The binder, a nanobody, covers a surface of the DUF3024 domain-containing protein made up of a short proline-containing stretch, several strands and their adjoining loops, and the loop at the C-terminus. All structures and binding outcomes described here are computed predictions, not measurements.

Target sequence: MAFNDLEFHAVKKEVEAFVESRRPPVHIRPELDVAYKIDDQTIEILEVRPQWNGEPGEKMEHATAKITYVRSQKAWNVYWMRASLKWELYERAKTLGDALEIVRADQHGCFFG

Starting nanobody sequence: DVQLVESGGGLVQPGGSLRLSCAASGFTISLYATGWFRQAPGKEREFIGSISAYWGNTFYAVSEKGRFTISRDNSKNTLYLQMNSLRPEDTAVYYCAARIGFGGHERYDYWGQGTLVTVSS

Computed backbone of the complex, before any changes:
Amino acid sequence: MAFNDLEFHAVKKEVEAFVESRRPPVHIRPELDVAYKIDDQTIEILEVRPQWNGEPGEKMEHATAKITYVRSQKAWNVYWMRASLKWELYERAKTLGDALEIVRADQHGCFFG
Amino acid sequence: DVQLVESGGGLVQPGGSLRLSCAASGFTISLYATGWFRQAPGKEREFIGSISAYWGNTFYAVSEKGRFTISRDNSKNTLYLQMNSLRPEDTAVYYCAARIGFGGHERYDYWGQGTLVTVSS
């Protein structure tokens, strides 16, 4: 079940604030940037770089963290990408703010390191 | 071409120190996550630690217990591993690696040739 309009607006605002705090300075962004996507009840935090061996100006997005709201549990599941290219549950949080803080803190280098 | 070349390996006494270097070419090392691994005889390749793209946060495997330090000199496009209080069980081939493609912190797609470190009296 997707976020309703009120939920989506609140989620988007909080995720945008997180992403903006993580972005490098403007002059670095052509080489490395941070972005997000929201689809249904899932948020992906993305690193954006030039396509390796691609055409000039081509970019690639790499999801480094995934956060999914599970309504039945009233919880936010935080996932990290394993070498198998599969998402593995890292931790559950009670709020989106706590989930984003888990990603920001990155205690084990699972999201940015 | 992307290339990583390790150097600084050799024979060292127990309790000694050694600094490994990893010279990168074909990419800007500060824009990608990079790290160190080792493979001892008869063992699987083991993650030592990494340094994140741009912001330079370092992460270490628990097994090294604070004896190793990763650093990066962006002006020389070089990654370092400072190893202190070396023990015979640190004997291994040491590799640097870069995560340039897709995947989590475990998916390193470019690797150096390795440099041998031998800790023996």

Residues are numbered sequentially along each chain, not by an antibody scheme. Each round makes two mutations in the binder and compares the variant with the reference, the best design so far.

Round 1 changes Phe59 to Trp in CDR2 and Gly104 to Ser in CDR3, and the computed effect on binding, relative to the starting design, is positive. Trp59 keeps the packing against target Asp106, Gly109 and Gly113, adds His108, and hydrogen-bonds to the Asp106 backbone. Where glycine only grazes the target, Ser104 hydrogen-bonds to the backbone of Met81, Arg82 and Ala83. Both new side chains bring a hydrogen-bond donor, so either may be responsible. This variant becomes the reference.

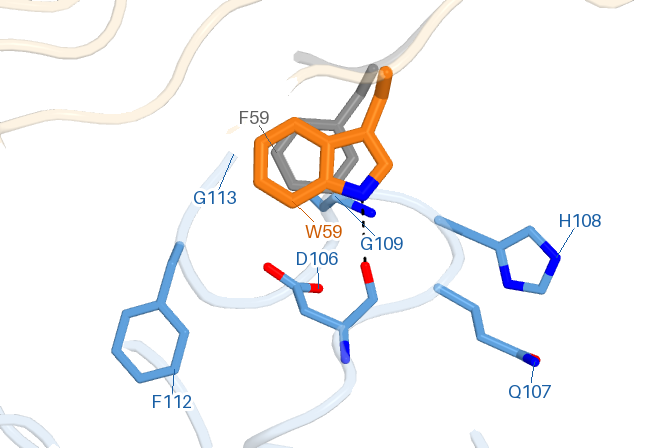
Phe59 to Trp beside target Asp106, His108 and Gly109, with the old side chain gray, the new one orange and target residues blue. Dashes in these pictures mark polar contacts in a single prediction; the discussion ignores those that don't recur across predictions.

In round 2, the verdict on Trp59 to Tyr with Glu106 to Asn in CDR3 is greatly reduced predicted binding. Tyr59 retains the tryptophan's contacts, but Asn106 loses the salt bridge to target Arg82 and the backbone bond to Ala83, and binder Ser104 loosens. The missing negative charge is the likelier cause.

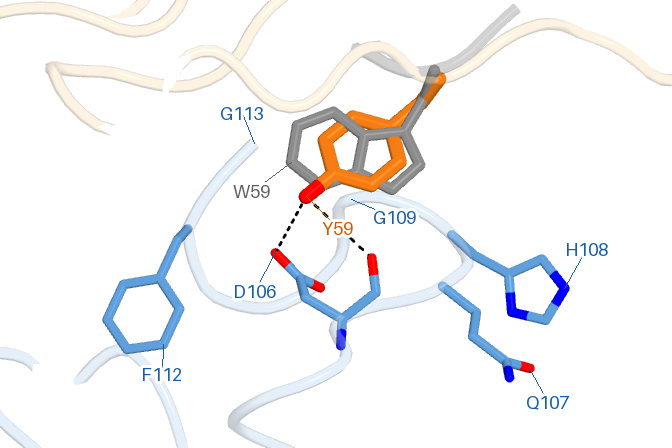
Trp59 to Tyr beside target Asp106, Gln107 and His108.

Should round 3's CDR3 mutations, Arg99 to Leu and Phe102 to Leu, be adopted, the target is expected to be held about as tightly. Position 99 makes little contact either way. Leu102 gives up packing against target Met60 and His62, perhaps offset by new CDR2 contacts with target Phe112 and Gly113. The reference stays.

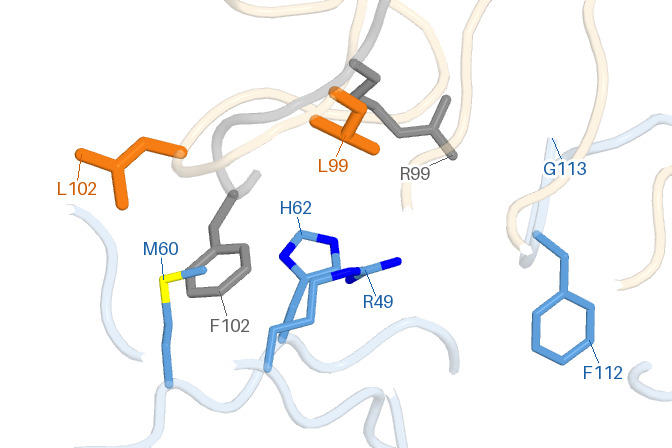
Arg99 to Leu and Phe102 to Leu near target Met60, His62 and Phe112.

The round 4 variant, Leu31 to Ile in CDR1 with Ala53 to Leu in CDR2, is predicted to bind less strongly. Both new side chains reach target Leu32, and Leu53 also meets Phe112. However, binder Trp55 and Trp59 lose their hydrogen bonds to the target backbone, suggesting that the added packing displaces CDR2.

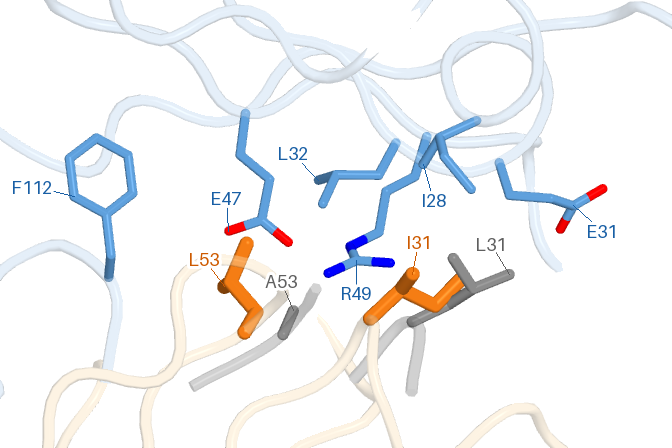
Leu31 to Ile and Ala53 to Leu near target Glu31, Leu32 and Phe112.

For round 5, the model suggests that Trp55 to Glu in CDR2 with Arg99 to Thr leaves affinity lower than before. Glu55 forms a salt bridge with target Arg22 but gives up a bond to its backbone and packing against Arg22, Leu32 and Val34. Thr99 makes no lasting contact. The exposed charge pair may not repay these losses.

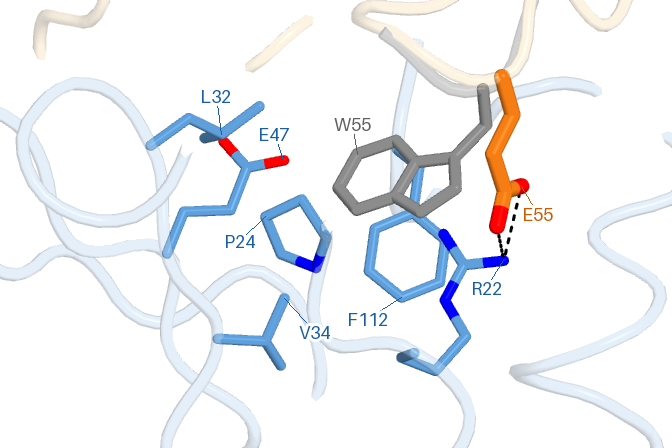
Trp55 to Glu beside target Arg22, Leu32 and Val34.

Round 6 changes His105 to Arg and Arg107 to Tyr in CDR3, and computed binding is essentially flat. Arg105 still lies against target Trp80, Gly109 and Cys110, with its backbone bond moving from Gly109 to His108. Tyr107 loses contact with target Ala83, apparently at little cost. Neither mutation is kept.

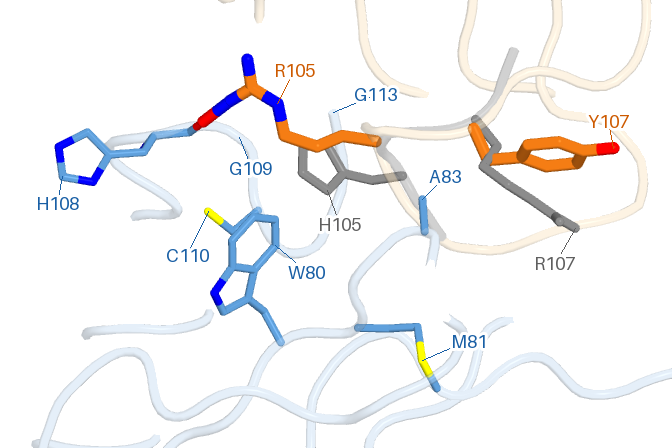
His105 to Arg and Arg107 to Tyr near target Trp80, Ala83 and Cys110.

In round 7, the prediction for Tyr54 to Ala in CDR2 with Ser104 to Thr is sharply reduced binding. Alanine cannot replace the ring that covers target Pro24, Pro25 and Ile28. Thr104 still touches target Met81 and Arg82 but loses serine's hydrogen bonds, possibly because its methyl group misorients the hydroxyl. Either loss could dominate.

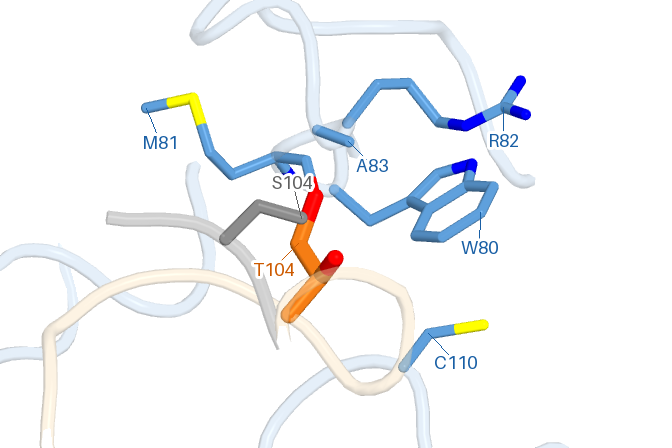
Ser104 to Thr beside target Met81, Arg82 and Ala83.

With round 8's Glu106 to Ile and Arg107 to Leu, the target is expected to be held more weakly. Both side chains rest against target Ala83, but the Arg82 salt bridge and glutamate's backbone bond disappear, as does the bond from binder Ser104 to target Met81. As in round 2, this patch seems to prefer an acidic partner.

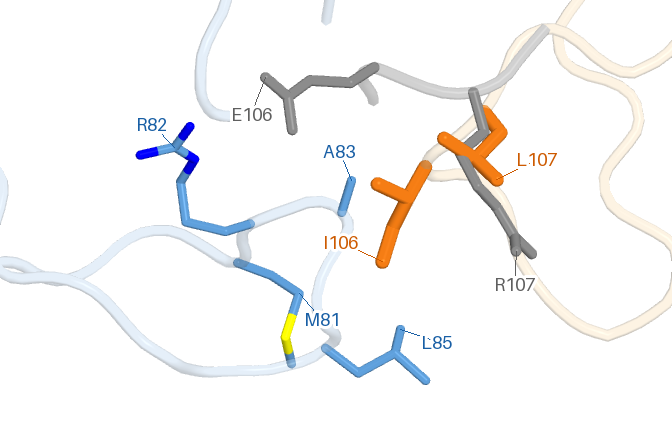
Glu106 to Ile and Arg107 to Leu near target Arg82 and Ala83, with the old binder laid onto the new pose.

The round 9 variant, Tyr32 to Arg in CDR1 with Gly103 to Ser in CDR3, is modelled as binding about as strongly as the reference. Arg32 maintains contact with target Arg49 despite their like charges, while Ser103 trades a backbone hydrogen bond with target His62 for packing. The contacts do not explain why the repulsion is tolerated. The reference stays.

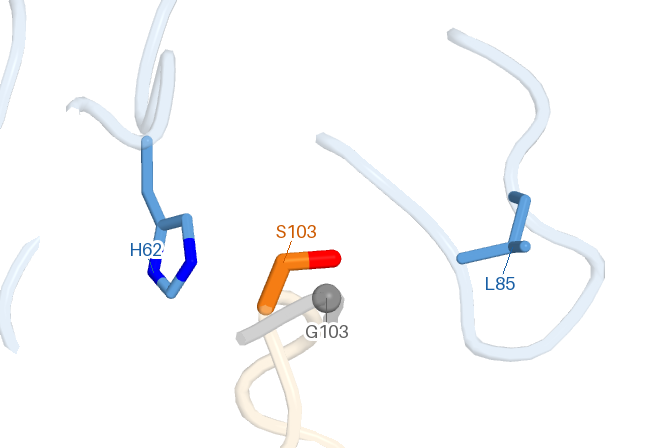
Gly103 to Ser near target His62 and Leu85.

For round 10, the model suggests that Tyr54 to Ala with Arg99 to Trp leaves affinity far lower. The binder cannot be placed reliably, so its new contacts are unknown. Both variants lacking Tyr54 fare very poorly, which points to its ring on the target prolines, although the bulky Trp99 may contribute.

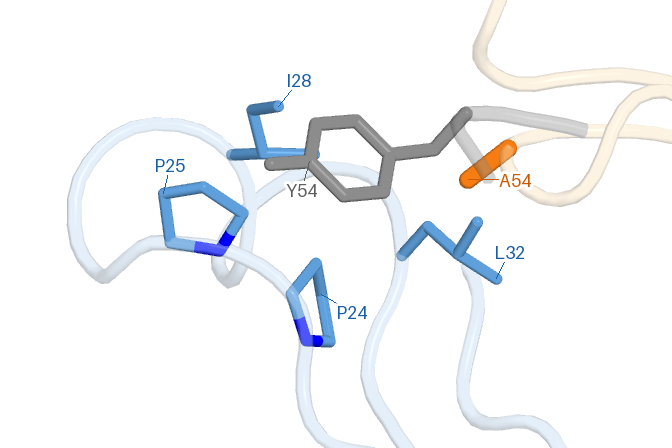
Tyr54 to Ala near target Pro24, Pro25 and Ile28.

Round 11 changes Trp59 to Phe and Ser104 to Ala, with a negative computed effect on binding. Phe59 still covers the target's C-terminal loop but cannot bond to the Asp106 backbone, and Ala104 only brushes target Met81 to Ala83. This near reversal of round 1 supports a role for the two donors without separating them.

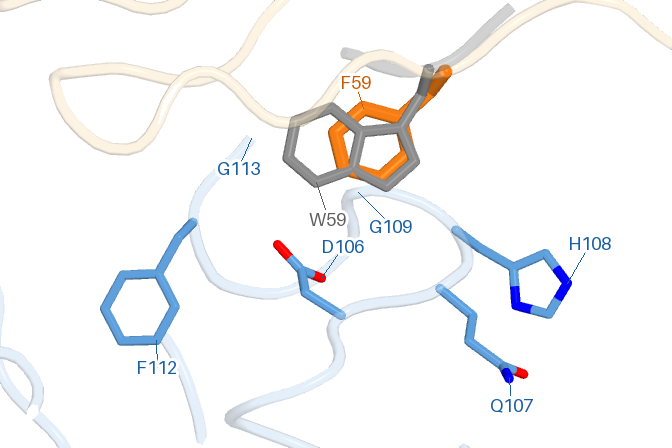
Trp59 to Phe beside target Asp106, His108 and Gly109.

In round 12, the verdict on Ser50 to Lys in CDR2 with Phe102 to Gly is improved predicted binding. Whereas serine hardly reaches target Gly113, the longer lysine lies against Gly109 and Gly113 and bonds to the Gly109 backbone. Gly102 sheds the packing against target Met60 and His62, which also seems dispensable in round 3. Both mutations enter the reference.

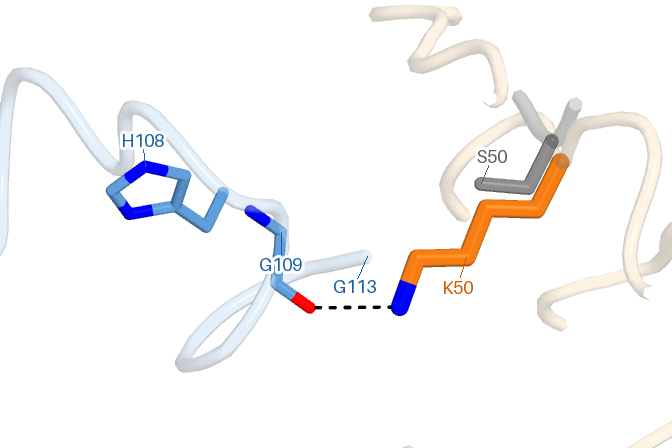
Ser50 to Lys beside target His108, Gly109 and Gly113.

Should round 13's Trp55 to Phe and His105 to Pro be adopted, the target is predicted to be held more tightly. Phe55 keeps only the packing against target Arg22. His105, which in the current reference contacts target Phe111 to Gly113, gives way to a proline against Trp80 and Cys110. Both positions lose hydrogen bonds, so contacts alone do not explain the gain; proline may stiffen CDR3 in a suitable shape. This variant becomes the reference.

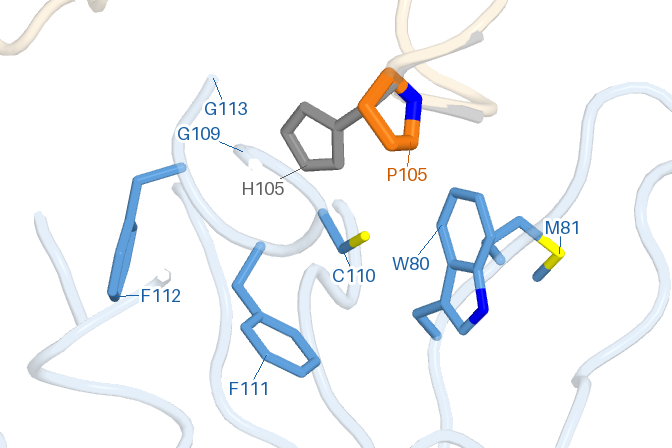
His105 to Pro near target Trp80, Cys110 and Phe111.

The round 14 variant, Ser52 to Asp in CDR2 with Gly103 to His, is expected to bind about as strongly. Binder position 52 remains at the fringe of target Phe112 and Gly113. His103 keeps the backbone bond to target His62 and adds packing there, without evident benefit. Neither mutation is kept.

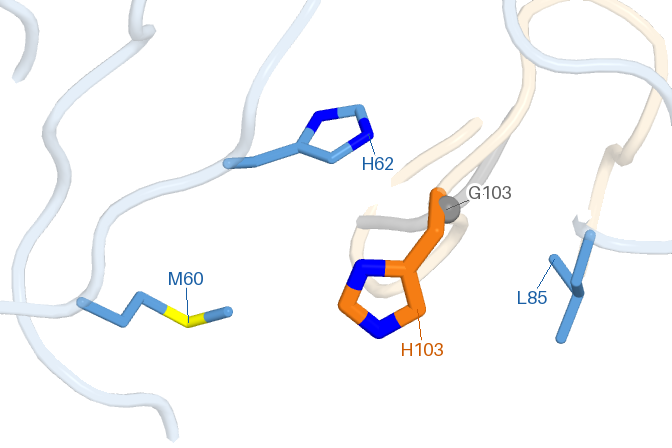
Gly103 to His near target Met60, His62 and Leu85.

For round 15, the model suggests that Tyr32 to His with Lys50 to Ser lowers affinity. His32 replaces packing against target Arg49 with a hydrogen bond. Ser50 lets go of target Gly109 and bonds to the Gly113 backbone, while binder Arg99 loses its own bond there. This fits a benefit from lysine's reach, though His32 may share the blame.

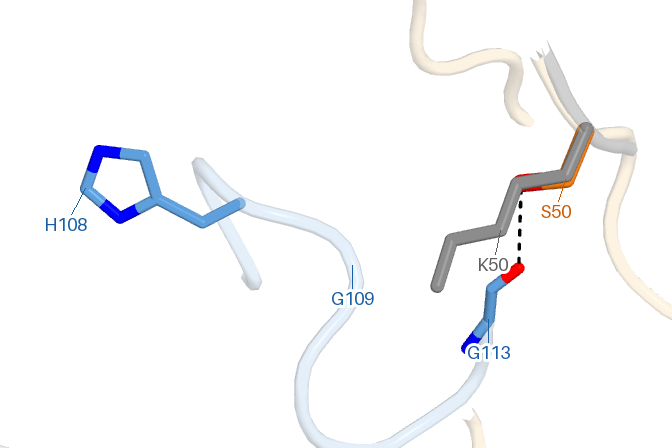
Lys50 to Ser beside target Gly109 and Gly113.

Round 16 changes Tyr32 to Trp and Pro105 to Asn, and the computed outcome is negative for binding. The ring at position 32 moves from target Arg49 to Trp52. Asn105 bonds to the backbone of target Cys110 and Phe111 but leaves Trp80. As in round 13, hydrogen bonds here may be worth less than proline's fit.

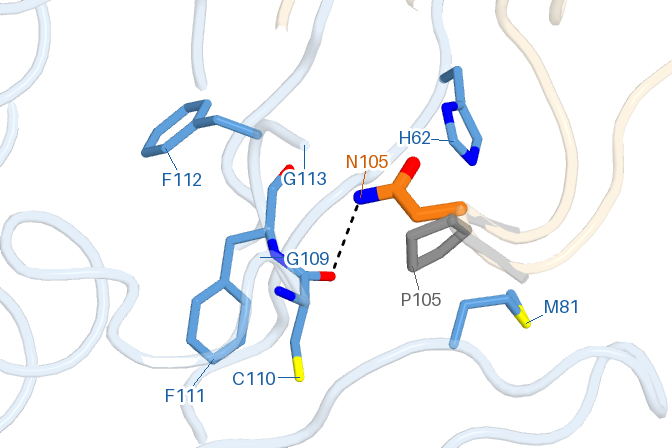
Pro105 to Asn near target Cys110, Phe111 and Gly113.

In round 17, the prediction for Ser104 to Gly with Pro105 to Leu is reduced binding. Gly104 forfeits the bonds to the backbone of target Met81 to Ala83, and Leu105 touches Cys110 and Phe111 but no longer Trp80. Both mutations may also make the loop more flexible.

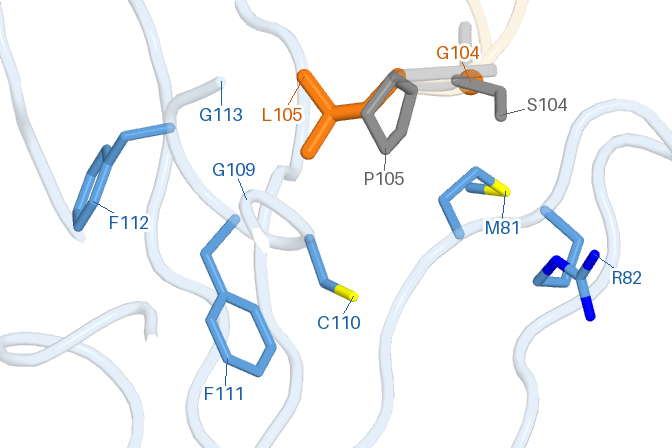
Ser104 to Gly and Pro105 to Leu near target Met81, Arg82 and Cys110.

The best design overall is the round 13 variant, carrying Lys50, Phe55, Trp59, Gly102, Ser104 and Pro105. It is predicted to bind far better than the starting nanobody, and its interface is modelled with confidence.

Final nanobody sequence: DVQLVESGGGLVQPGGSLRLSCAASGFTISLYATGWFRQAPGKEREFIGKISAYFGNTWYAVSEKGRFTISRDNSKNTLYLQMNSLRPEDTAVYYCAARIGGGSPERYDYWGQGTLVTVSS

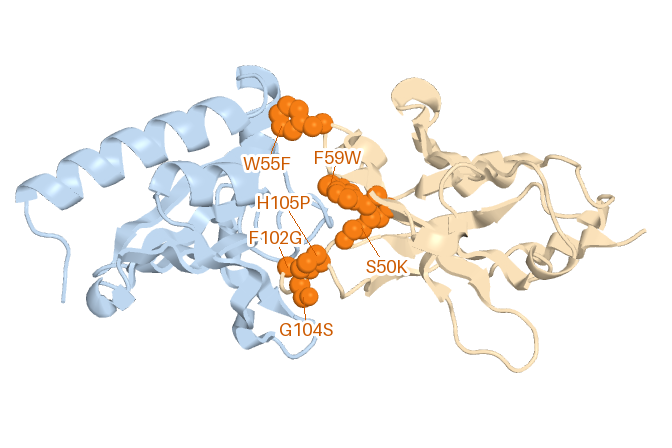
The final complex, with the target pale blue, the binder pale orange and side chains that differ from the start as orange spheres.

The predictions favor a binder that hydrogen-bonds to this target's exposed backbone, although paired mutations make each residue's role an inference. In CDR3, they favor a small hydroxyl at 104 for target Met81 to Ala83, proline at 105 against target Trp80 and Cys110, and glutamate at 106 opposite target Arg82. In CDR2, they favor the long donors Lys50 and Trp59 on the target's C-terminal loop, Tyr54 over target Pro24, Pro25 and Ile28, and an aromatic ring at 55 against target Arg22.

Binder positions 102, 103 and 107 appear tolerant, and position 32 fares best when it stays packed against target Arg49. The predictions disfavor removing the ring at 54 or 55, neutralizing Glu106, replacing Ser104 even with threonine, and adding hydrophobic bulk at the expense of CDR2's hydrogen bonds.